# Antibody side chains against a conserved Pyrobaculum protein

The target is a Pyrobaculum protein annotated as conserved within P. aerophilum, and the sequence used here may be one domain of it. The site combines hydrophobic strand residues, a loop, and helices that present both aromatic and charged side chains.

Target sequence: MELYFAFKKDPPKEWEGITGVKAVRADQLSSIEGKFVVVVGDRELAERLRVGYLSEEEAQEFLEFLKRKLAGQAQ

The binder is an antibody Fv, starting from: VH: QITLKESGPTLVKPTQTLTLTCTFSGFSLEIDMAGISWIRQPPGKALEWLASIWWWGAKRNNPSLKSRLTVTKDTSKNQVVLTMTNMDPVDTATYYCARSPVPTRLRNSFDVWGQGTLVTVSS VL: DIQMTQSPSSLSTSVGDRVTITCRASQGISSSLAWYQQKPGKAPKLLIYAADDLQSGVASRFSGSGSGTDFTFTISSLQPEDVATYFCQQTYSSPYTFGQGTKLEIK

Predicted starting complex, target first:
Amino acid sequence: MELYFAFKKDPPKEWEGITGVKAVRADQLSSIEGKFVVVVGDRELAERLRVGYLSEEEAQEFLEFLKRKLAGQAQ
Amino acid sequence: QITLKESGPTLVKPTQTLTLTCTFSGFSLEIDMAGISWIRQPPGKALEWLASIWWWGAKRNNPSLKSRLTVTKDTSKNQVVLTMTNMDPVDTATYYCARSPVPTRLRNSFDVWGQGTLVTVSS
Amino acid sequence: DIQMTQSPSSLSTSVGDRVTITCRASQGISSSLAWYQQKPGKAPKLLIYAADDLQSGVASRFSGSGSGTDFTFTISSLQPEDVATYFCQQTYSSPYTFGQGTKLEIK
């Protein structure tokens, strides 16, 4: 079970290398089968795909949390 | 079997601080990517969402109650704690904790509820 | 805040009848709407999420539809155990607000 953050455009670079999640362009996602997909910043796309939605602000909060966890593991 | 249970005092006096604990089992906030929400229902009235906390630490409080609410989690104990300051008789209600799954279309819905605990605020 | 208005406030009908309850949002909420059943002295139970998705373990006689501001909850054939109060809830933005409820009774 993998969590995917799908963006209308190229995902921001700060999403690269984040363990436990994948950031992709929505148009590059060939199938949602077997994946948990959350569309970022595009409610109409999320509804059309019948998947979850996060605002850009909410996705940023989540990313900042993940960065803190990774930094805490660097000891 | 997923369960949630509210615990804490059932009677508080005006101005006191209410502390309620939601203890849950059958799922993990982190593994299941879930949140816990607090909702209350005054007798005979509509449900009112109070606060949510997610496994990654994001929190949302109802702005009508903003500084009165604090929500925290202890993932090692499978607990979420709600603190509500300066209680008033109008806060008399049944208080529920409920699971808020993420990142599905269920997000911000409350898919499993505790049984609730009635908190009476009177002098 | 997004206000949720249900109609009717109460309803009395017969076993086997089709039941329809509506919910109106004060602004557009896309399909971000849930329906709950609550029996006296019990916690609410989620029936429908995202306007039209049936929650796991919920009987197929329950359904929902709608988008934008106007939403409908339907019981296709009322059963005795469906006597309860039904609430809608918007899941669009905080504060997540509920309708005032519709009390459903059997004649």
């Amino acid at each position: 079970m993998e969590l995917y953050f799908a963006f209308k455009k190229d995902p921001p670079k700060e999403w690269e290398g984040i363990t436990g999640v994948k950031a992709v362009r929505a148009d590059q996602l060939s199938s949602i089968e077997g994946k948990f997909v959350v569309v970022v910043g595009d409610r109409e796309l999320a509804e059309r795909l019948r998947v979850g939605y996060l605002s850009e602000e909410e996705a940023q909060e989540f990313l900042e949390f993940l960065k803190r966890k990774l930094a805490g593991q660097a000891q | 079997q997923i369960t949630l249970k509210e615990s804490g005092p059932t009677l508080v006096k005006p101005t006191q601080t209410l502390t309620l604990t939601c203890t849950f089992s059958g799922f993990s906030l982190e593994i299941d990517m879930a949140g816990i929400s607090w909702i209350r229902q005054p007798p005979g009235k509509a449900l009112e969402w109070l606060a949510s906390i997610w496994w990654w630490g994001a929190k949302r409080n109802n702005p009508s109650l903003k500084s009165r609410l604090t929500v925290t989690k202890d993932t090692s104990k499978n607990q979420v704690v709600l603190t509500m300051t300066n209680m008033d008789p109008v806060d008399t209600a049944t208080y529920y904790c409920a699971r808020s799954p993420v990142p599905t279309r269920l997000r911000n819905s409350f898919d499993v509820w505790g049984q609730g605990t009635l908190v009476t605020v009177s002098s | 805040d997004i206000q949720m208005t249900q109609s009717p406030s109460s309803l009395s009908t017969s076993v086997g009848d089709r039941v329809t309850i509506t919910c109106r949002a004060s602004q557009g909420i896309s399909s971000s709407l849930a329906w709950y059943q609550q029996k006296p002295g019990k916690a609410p139970k989620l029936l429908i999420y995202a306007a039209d998705d049936l929650q796991s373990g919920v009987a197929s006689r329950f359904s929902g539809s709608g988008s934008g501001t106007d939403f409908t909850f339907t019981i296709s054939s009322l059963q005795p155990e469906d006597v309860a109060t039904y609430f809608c809830q918007q899941t669009y933005s905080s504060p997540y607000t509920f309708g005032q409820g519709t009390k459903l009774e059997i004649k």

Numbering is sequential along each chain and follows no antibody scheme. Binder residues carry the prefix VH or VL, and residues without a prefix belong to the target. Every structure and outcome here is computed by a predictive model, with no assay behind it.

At the start, CDR-H2 lies against the helical residues E61, F62 and F65. CDR-H3 covers the strand residues L3, F36 and V38 and the loop around V51, while VL meets R43, E47 and R50. Each candidate is built from and compared with the parent sequence, meaning the best design so far.

## The heavy-chain loops and the light-chain edge

The first candidate is VH W56M/VH R105W/VL Y92D. In the parent sequence, VH W56 rests against F62 and F65, and VH R105 lies along R50 and V51. VL Y92 leans on R43 and shares a backbone hydrogen bond with it.

The model says these mutations greatly weaken the interface with the target. It cannot place the candidate reliably, so the new contacts are unknown and no single mutation can be blamed.

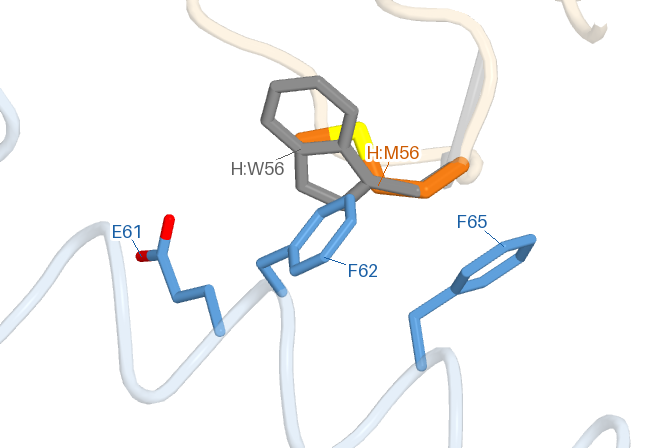
VH W56M is laid onto the parent's pose near E61, F62 and F65, with the old side chain gray, the new one orange and target residues blue. In every panel, a dashed line is a polar contact in that particular model; some don't hold up in repeat predictions, and the text doesn't count them.

VH R105N alone changes the arginine that touches V51 and R50, where it sits close to a like charge. With this mutation, the binder is expected to bind less tightly.

The pose is again uncertain. One inference is that the long arginine side chain supplies contact worth more than any repulsion from R50, and that asparagine is too short to replace it.

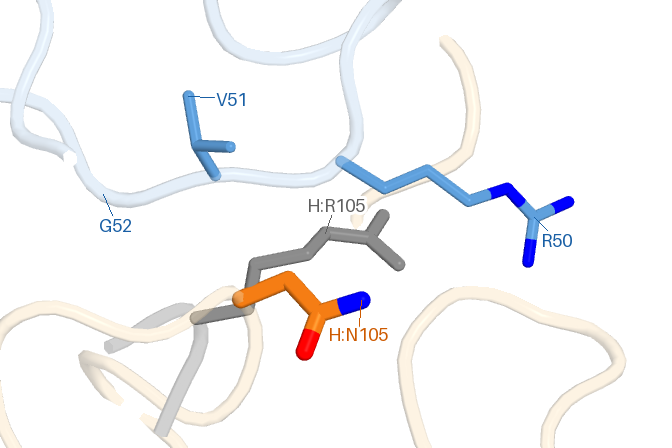
VH R105N is shown with target residues R50, V51 and G52.

Next comes VH T104Y/VL S31R/VL D53E. VH T104 only grazes G52, VL S31 hydrogen-bonds to E47, and VL D53 forms a salt bridge with R50. The substitutions are predicted to reduce affinity for the target sharply.

No dependable pose is available to explain this. All three side chains grow, so crowding is possible, but their effects cannot be separated. The starting design remains the parent sequence.

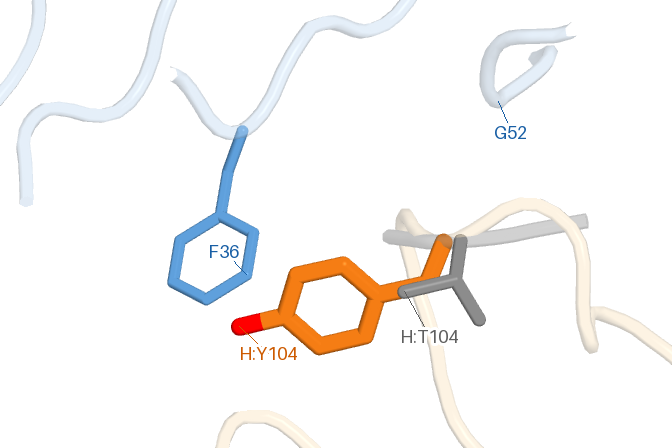
VH T104Y is shown with target residues F36 and G52.

## CDR-H2 and the helix bearing F62 and F65

VH W56Y exchanges the tryptophan lying against F62 and F65 for another aromatic residue. The model says this strengthens the interface, and the candidate becomes the parent sequence.

The tyrosine keeps both phenylalanine contacts and also touches E61. A single six-membered ring may fit this face of the helix better than the broader indole.

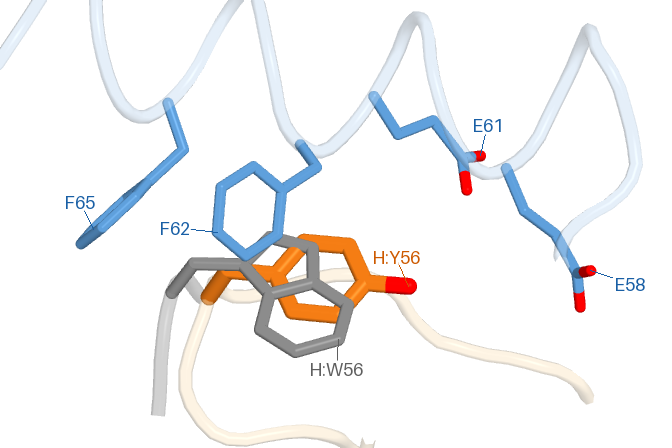
VH W56Y is shown with target residues E58, E61, F62 and F65.

VH W54M/VH W55F/VH R107K alters two loops. VH W54 has no lasting target contact, VH W55 sits against F62 and F65, and VH R107 touches L54 while forming a salt bridge with E58. With these mutations, the binder is expected to bind much more tightly, and all three are carried forward.

VH M54 still makes no steady contact, and VH F55 retains both aromatic partners. VH K107 keeps the arginine's contacts and adds a hydrogen bond to the backbone of Y53. Elsewhere, VH E30 reaches F65, VH M33 reaches F62, and VH Y56 gains a backbone hydrogen bond with R68. Smaller side chains may let the loops settle closer, although the credit belongs to the set.

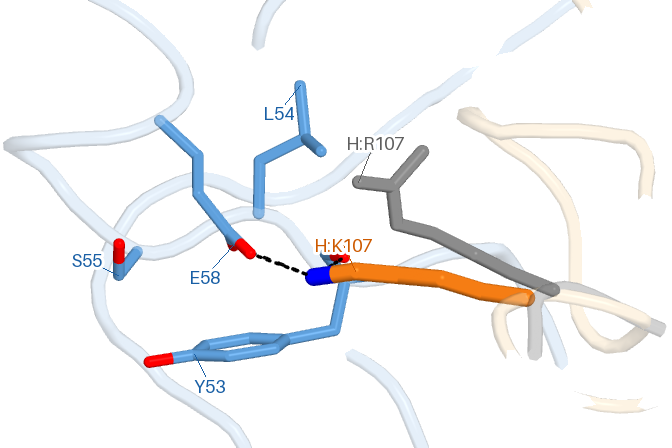
VH R107K is shown with target residues Y53, L54, S55 and E58.

VH Y56N replaces the tyrosine that now touches E61, F62 and F65 and has the backbone hydrogen bond with R68. The substitution greatly reduces predicted affinity, so tyrosine stays.

Asparagine preserves the hydrogen bond and the F65 contact but loses E61 and F62. A short polar amide probably cannot cover this surface as a ring does.

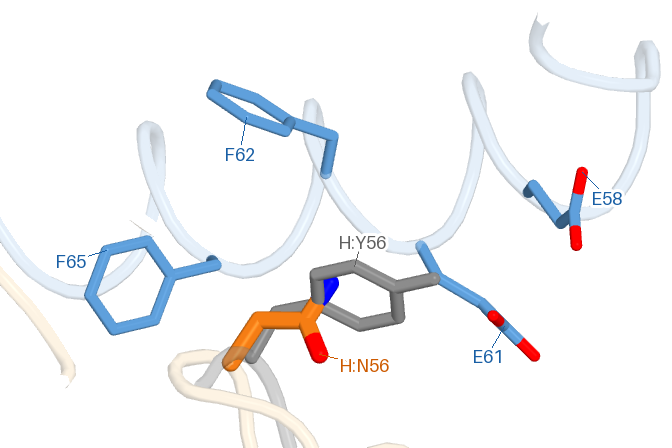
VH Y56N is shown with target residues E58, E61, F62 and F65.

## CDR-H3 and the target's strands

VH V102M/VH P103V/VH R105E falls entirely within CDR-H3. In the parent sequence, VH V102 brushes L54, VH P103 rests on F36 and V38, and VH R105 lies along R50 and V51. The model says the combination severely weakens the interface, and it is set aside.

VH M102 gains contact with L54 and F62, but VH V103 keeps only F36, and VH M33 loses L3. VH E105 merely skims V51 and G52, forming no salt bridge with R50. An opposite charge therefore does not guarantee an ion pair. Losing proline's backbone constraint may also reshape the loop, though this candidate does not isolate that effect.

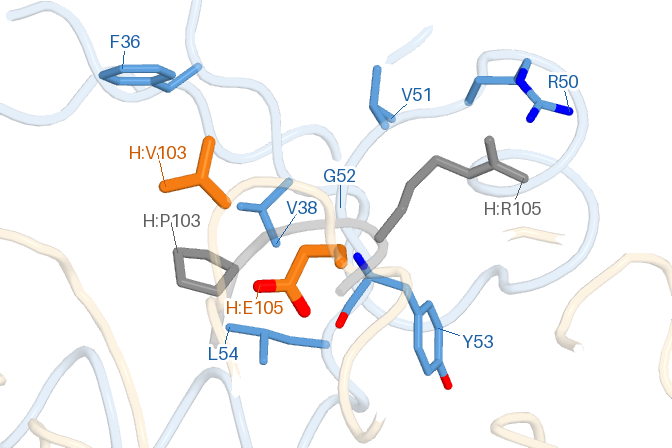
VH R105E and VH P103V are shown with target residues F36, V38 and R50 through L54.

VH P103F changes only the proline over F36 and V38. With this mutation, the binder is expected to bind more tightly, and it becomes the new parent sequence.

The phenylalanine touches L3, F5, F36, V38, L54 and F62, spanning strands, loop and helix. VH A58 also comes against E61, while VH M33 loses L3 and F62 and VH Y56 loses its bond with R68. Burying a large ring in this hydrophobic patch seems to outweigh those losses, and proline is evidently not required.

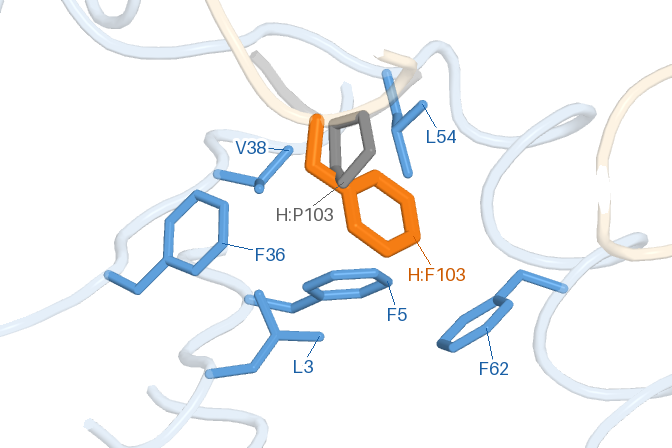
VH P103F is shown with target residues L3, F5, F36, V38, L54 and F62.

## Around F36, E61 and F62

In VH A58K/VH T104M/VL Y92R, the original residues touch E61, F36 and R43, respectively, and VL Y92 also has its backbone hydrogen bond with R43. The substitutions strongly reduce computed affinity and are not kept.

VH K58 forms a salt bridge with E61, but VH R60 gives up its own bridge there and turns to E58. VH M104 still touches F36. VL R92 stays against R43, losing the hydrogen bond and bringing positive charges together. That repulsion is a plausible cost, as is competition for E61, but neither is tested alone.

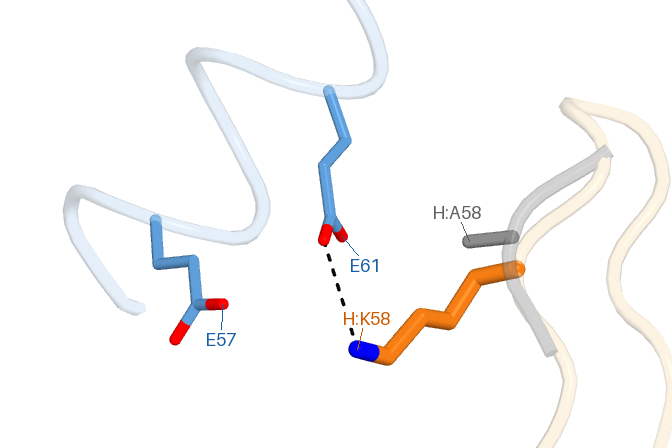
VH A58K is shown with target residues E57 and E61.

VH F55W/VH Y56M/VL Y92Q changes three aromatic residues. Both VH rings contact F62 and F65, VH Y56 also touches E61, and VL Y92 lies against R43. The model says this weakens the interface, so the parent sequence stands.

VH W55 keeps both phenylalanines, but VH M56 reaches only F65, and VH A58 loses E61. VL Q92 retains the tyrosine's contacts, and both it and VL S32 gain hydrogen bonds to R43. Thinner coverage of the helix is a likely cost, since it echoes VH Y56N.

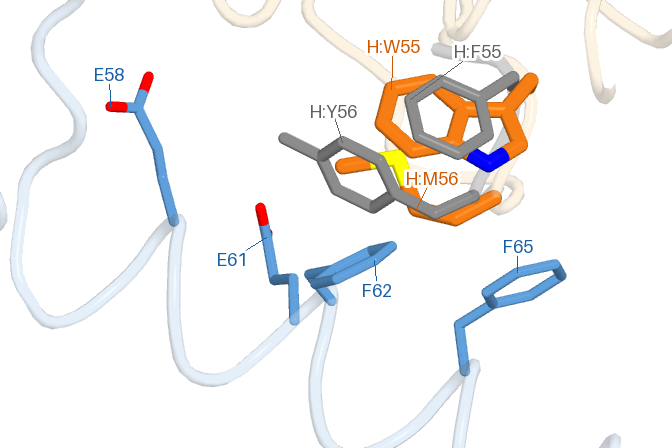
VH Y56M and VH F55W are shown with target residues E58, E61, F62 and F65.

Now consider VH L29I/VH M33L/VH F103A. VH L29 makes no persistent target contact, VH M33 touches F36, and VH F103 spans the hydrophobic patch. With these mutations, the binder is expected to bind less tightly, and none is retained.

VH I29 remains out of steady contact, and VH L33 meets F62 in place of F36. VH A103 scarcely reaches F36, V38 and G52. VH A58 loses E61, while VH R60 gains a salt bridge with E58. Uncovering the patch probably contributes, since a methyl group buries far less surface than a phenyl ring.

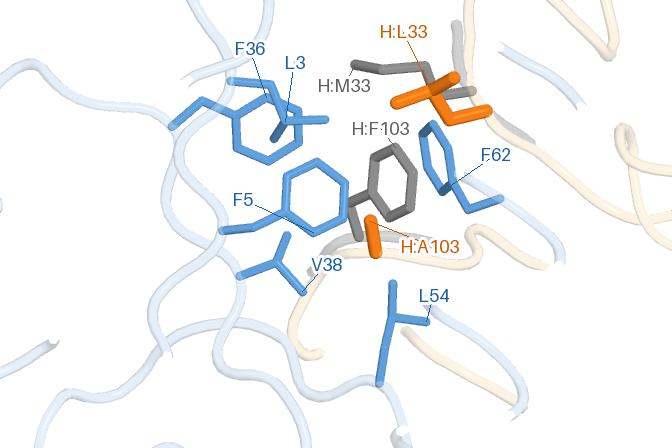
VH F103A and VH M33L are shown with target residues L3, F5, F36, V38, L54 and F62.

VH F55Y adds a hydroxyl to the ring that meets F62 and F65. The substitution is roughly neutral with respect to predicted affinity, and the parent sequence keeps phenylalanine.

Tyrosine makes the same contacts, which suggests that the ring does the work and the hydroxyl is simply tolerated.

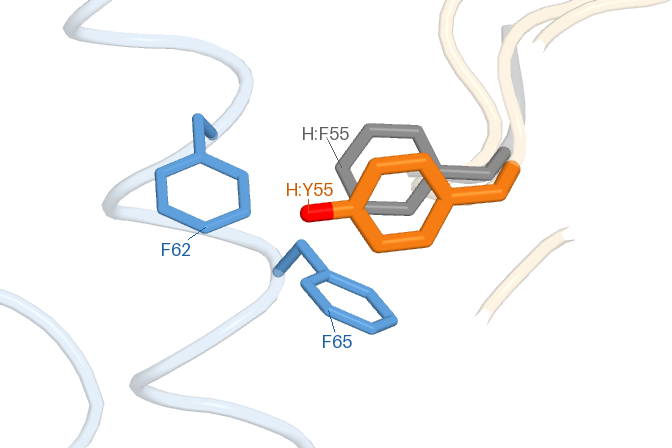
VH F55Y is shown with target residues F62 and F65.

## The light-chain loops, R43 and the helix face

VL S32E replaces a serine that makes only glancing contact with R43. The model says this leaves the interface about as strong as before, so it is not adopted.

The glutamate lies against R43 and forms a salt bridge with it. The cost of taking water away from both charges may cancel their attraction.

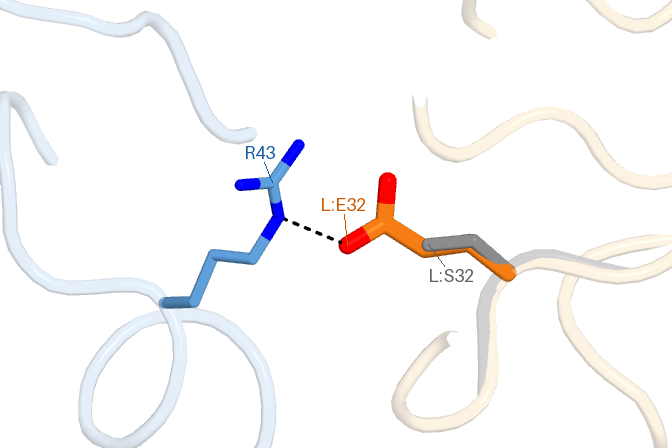
VL S32E is shown with target residue R43.

VL S94A changes a CDR-L3 serine that has no sustained contact with the target. With this mutation, the binder is expected to bind about as tightly, and the parent sequence is unchanged.

Alanine makes no steady contact either, so the missing hydroxyl probably matters little to the interface.

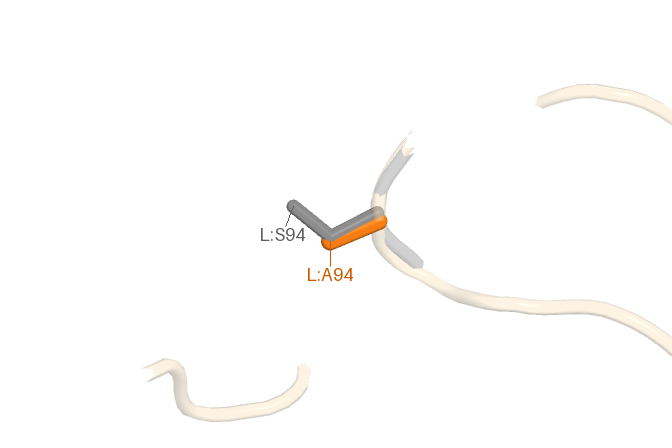
VL S94A is shown with no target residue near enough to draw.

VH Y56F/VL S32D/VL Y92M involves both chains. VH Y56 covers E61, F62 and F65, VL S32 grazes R43, and VL Y92 rests against R43 with a backbone hydrogen bond. Together the substitutions are about neutral for modelled affinity and are not carried forward.

VH F56 keeps the tyrosine's contacts, suggesting that the ring matters more than its hydroxyl. VL D32 forms a salt bridge with R43, while VL M92 touches R43 without the hydrogen bond. VH R60 gains a bridge to E58, and VH A58 loses E61. Gains and losses may offset one another here.

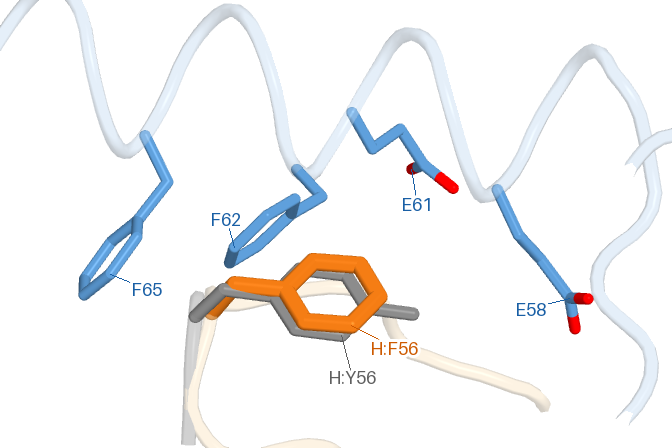
VH Y56F is shown with target residues E58, E61, F62 and F65.

## The interface as a whole

The best design overall carries VH W54M/VH W55F/VH W56Y/VH P103F/VH R107K, with VL unchanged. Its interface is modelled with confidence, and it is predicted to bind far better than the starting design.

Final sequence: VH: QITLKESGPTLVKPTQTLTLTCTFSGFSLEIDMAGISWIRQPPGKALEWLASIMFYGAKRNNPSLKSRLTVTKDTSKNQVVLTMTNMDPVDTATYYCARSPVFTRLKNSFDVWGQGTLVTVSS VL: DIQMTQSPSSLSTSVGDRVTITCRASQGISSSLAWYQQKPGKAPKLLIYAADDLQSGVASRFSGSGSGTDFTFTISSLQPEDVATYFCQQTYSSPYTFGQGTKLEIK

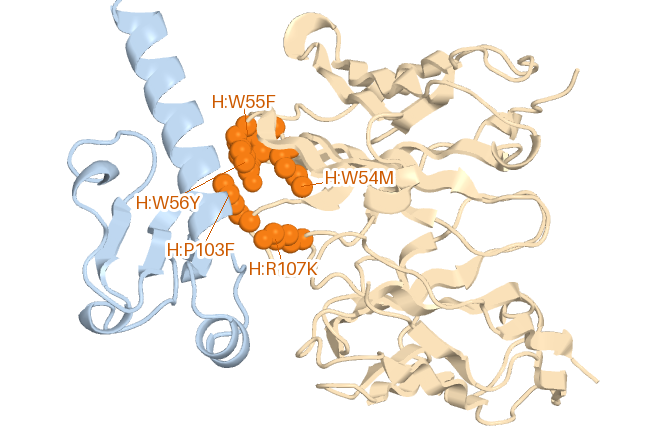
The final complex is shown with the target pale blue, the binder pale orange and the side chains that differ from the start as orange spheres.

The predictions favor an aromatic center: phenylalanine at VH 103 in the patch around F36 and V38, and six-membered rings at VH 55 and VH 56 against F62 and F65. Single mutations support VH F103 and VH Y56, while phenylalanine and tyrosine serve about equally at VH 55.

Around that center, the favored design pairs VH E30 with K69, VH R60 with E61, and VL D52 and VL D53 with R50. VH K107 pairs with E58 and bonds to the Y53 backbone, though its predicted benefit is seen only in combination. Arginine remains the preferred residue among those tried at VH 105, where it lies along R50 and V51 and, in the final model, pairs with E47.

The predictions argue against asparagine at VH 56 or VH 105. Less directly, they disfavor methionine at VH 56, alanine or valine at VH 103, and a positive charge at VL 92 beside R43. An extra salt bridge to R43 brings no clear computed gain, so the priority they suggest is to cover the hydrophobic surface with well-fitting rings while preserving the surrounding charge pairs.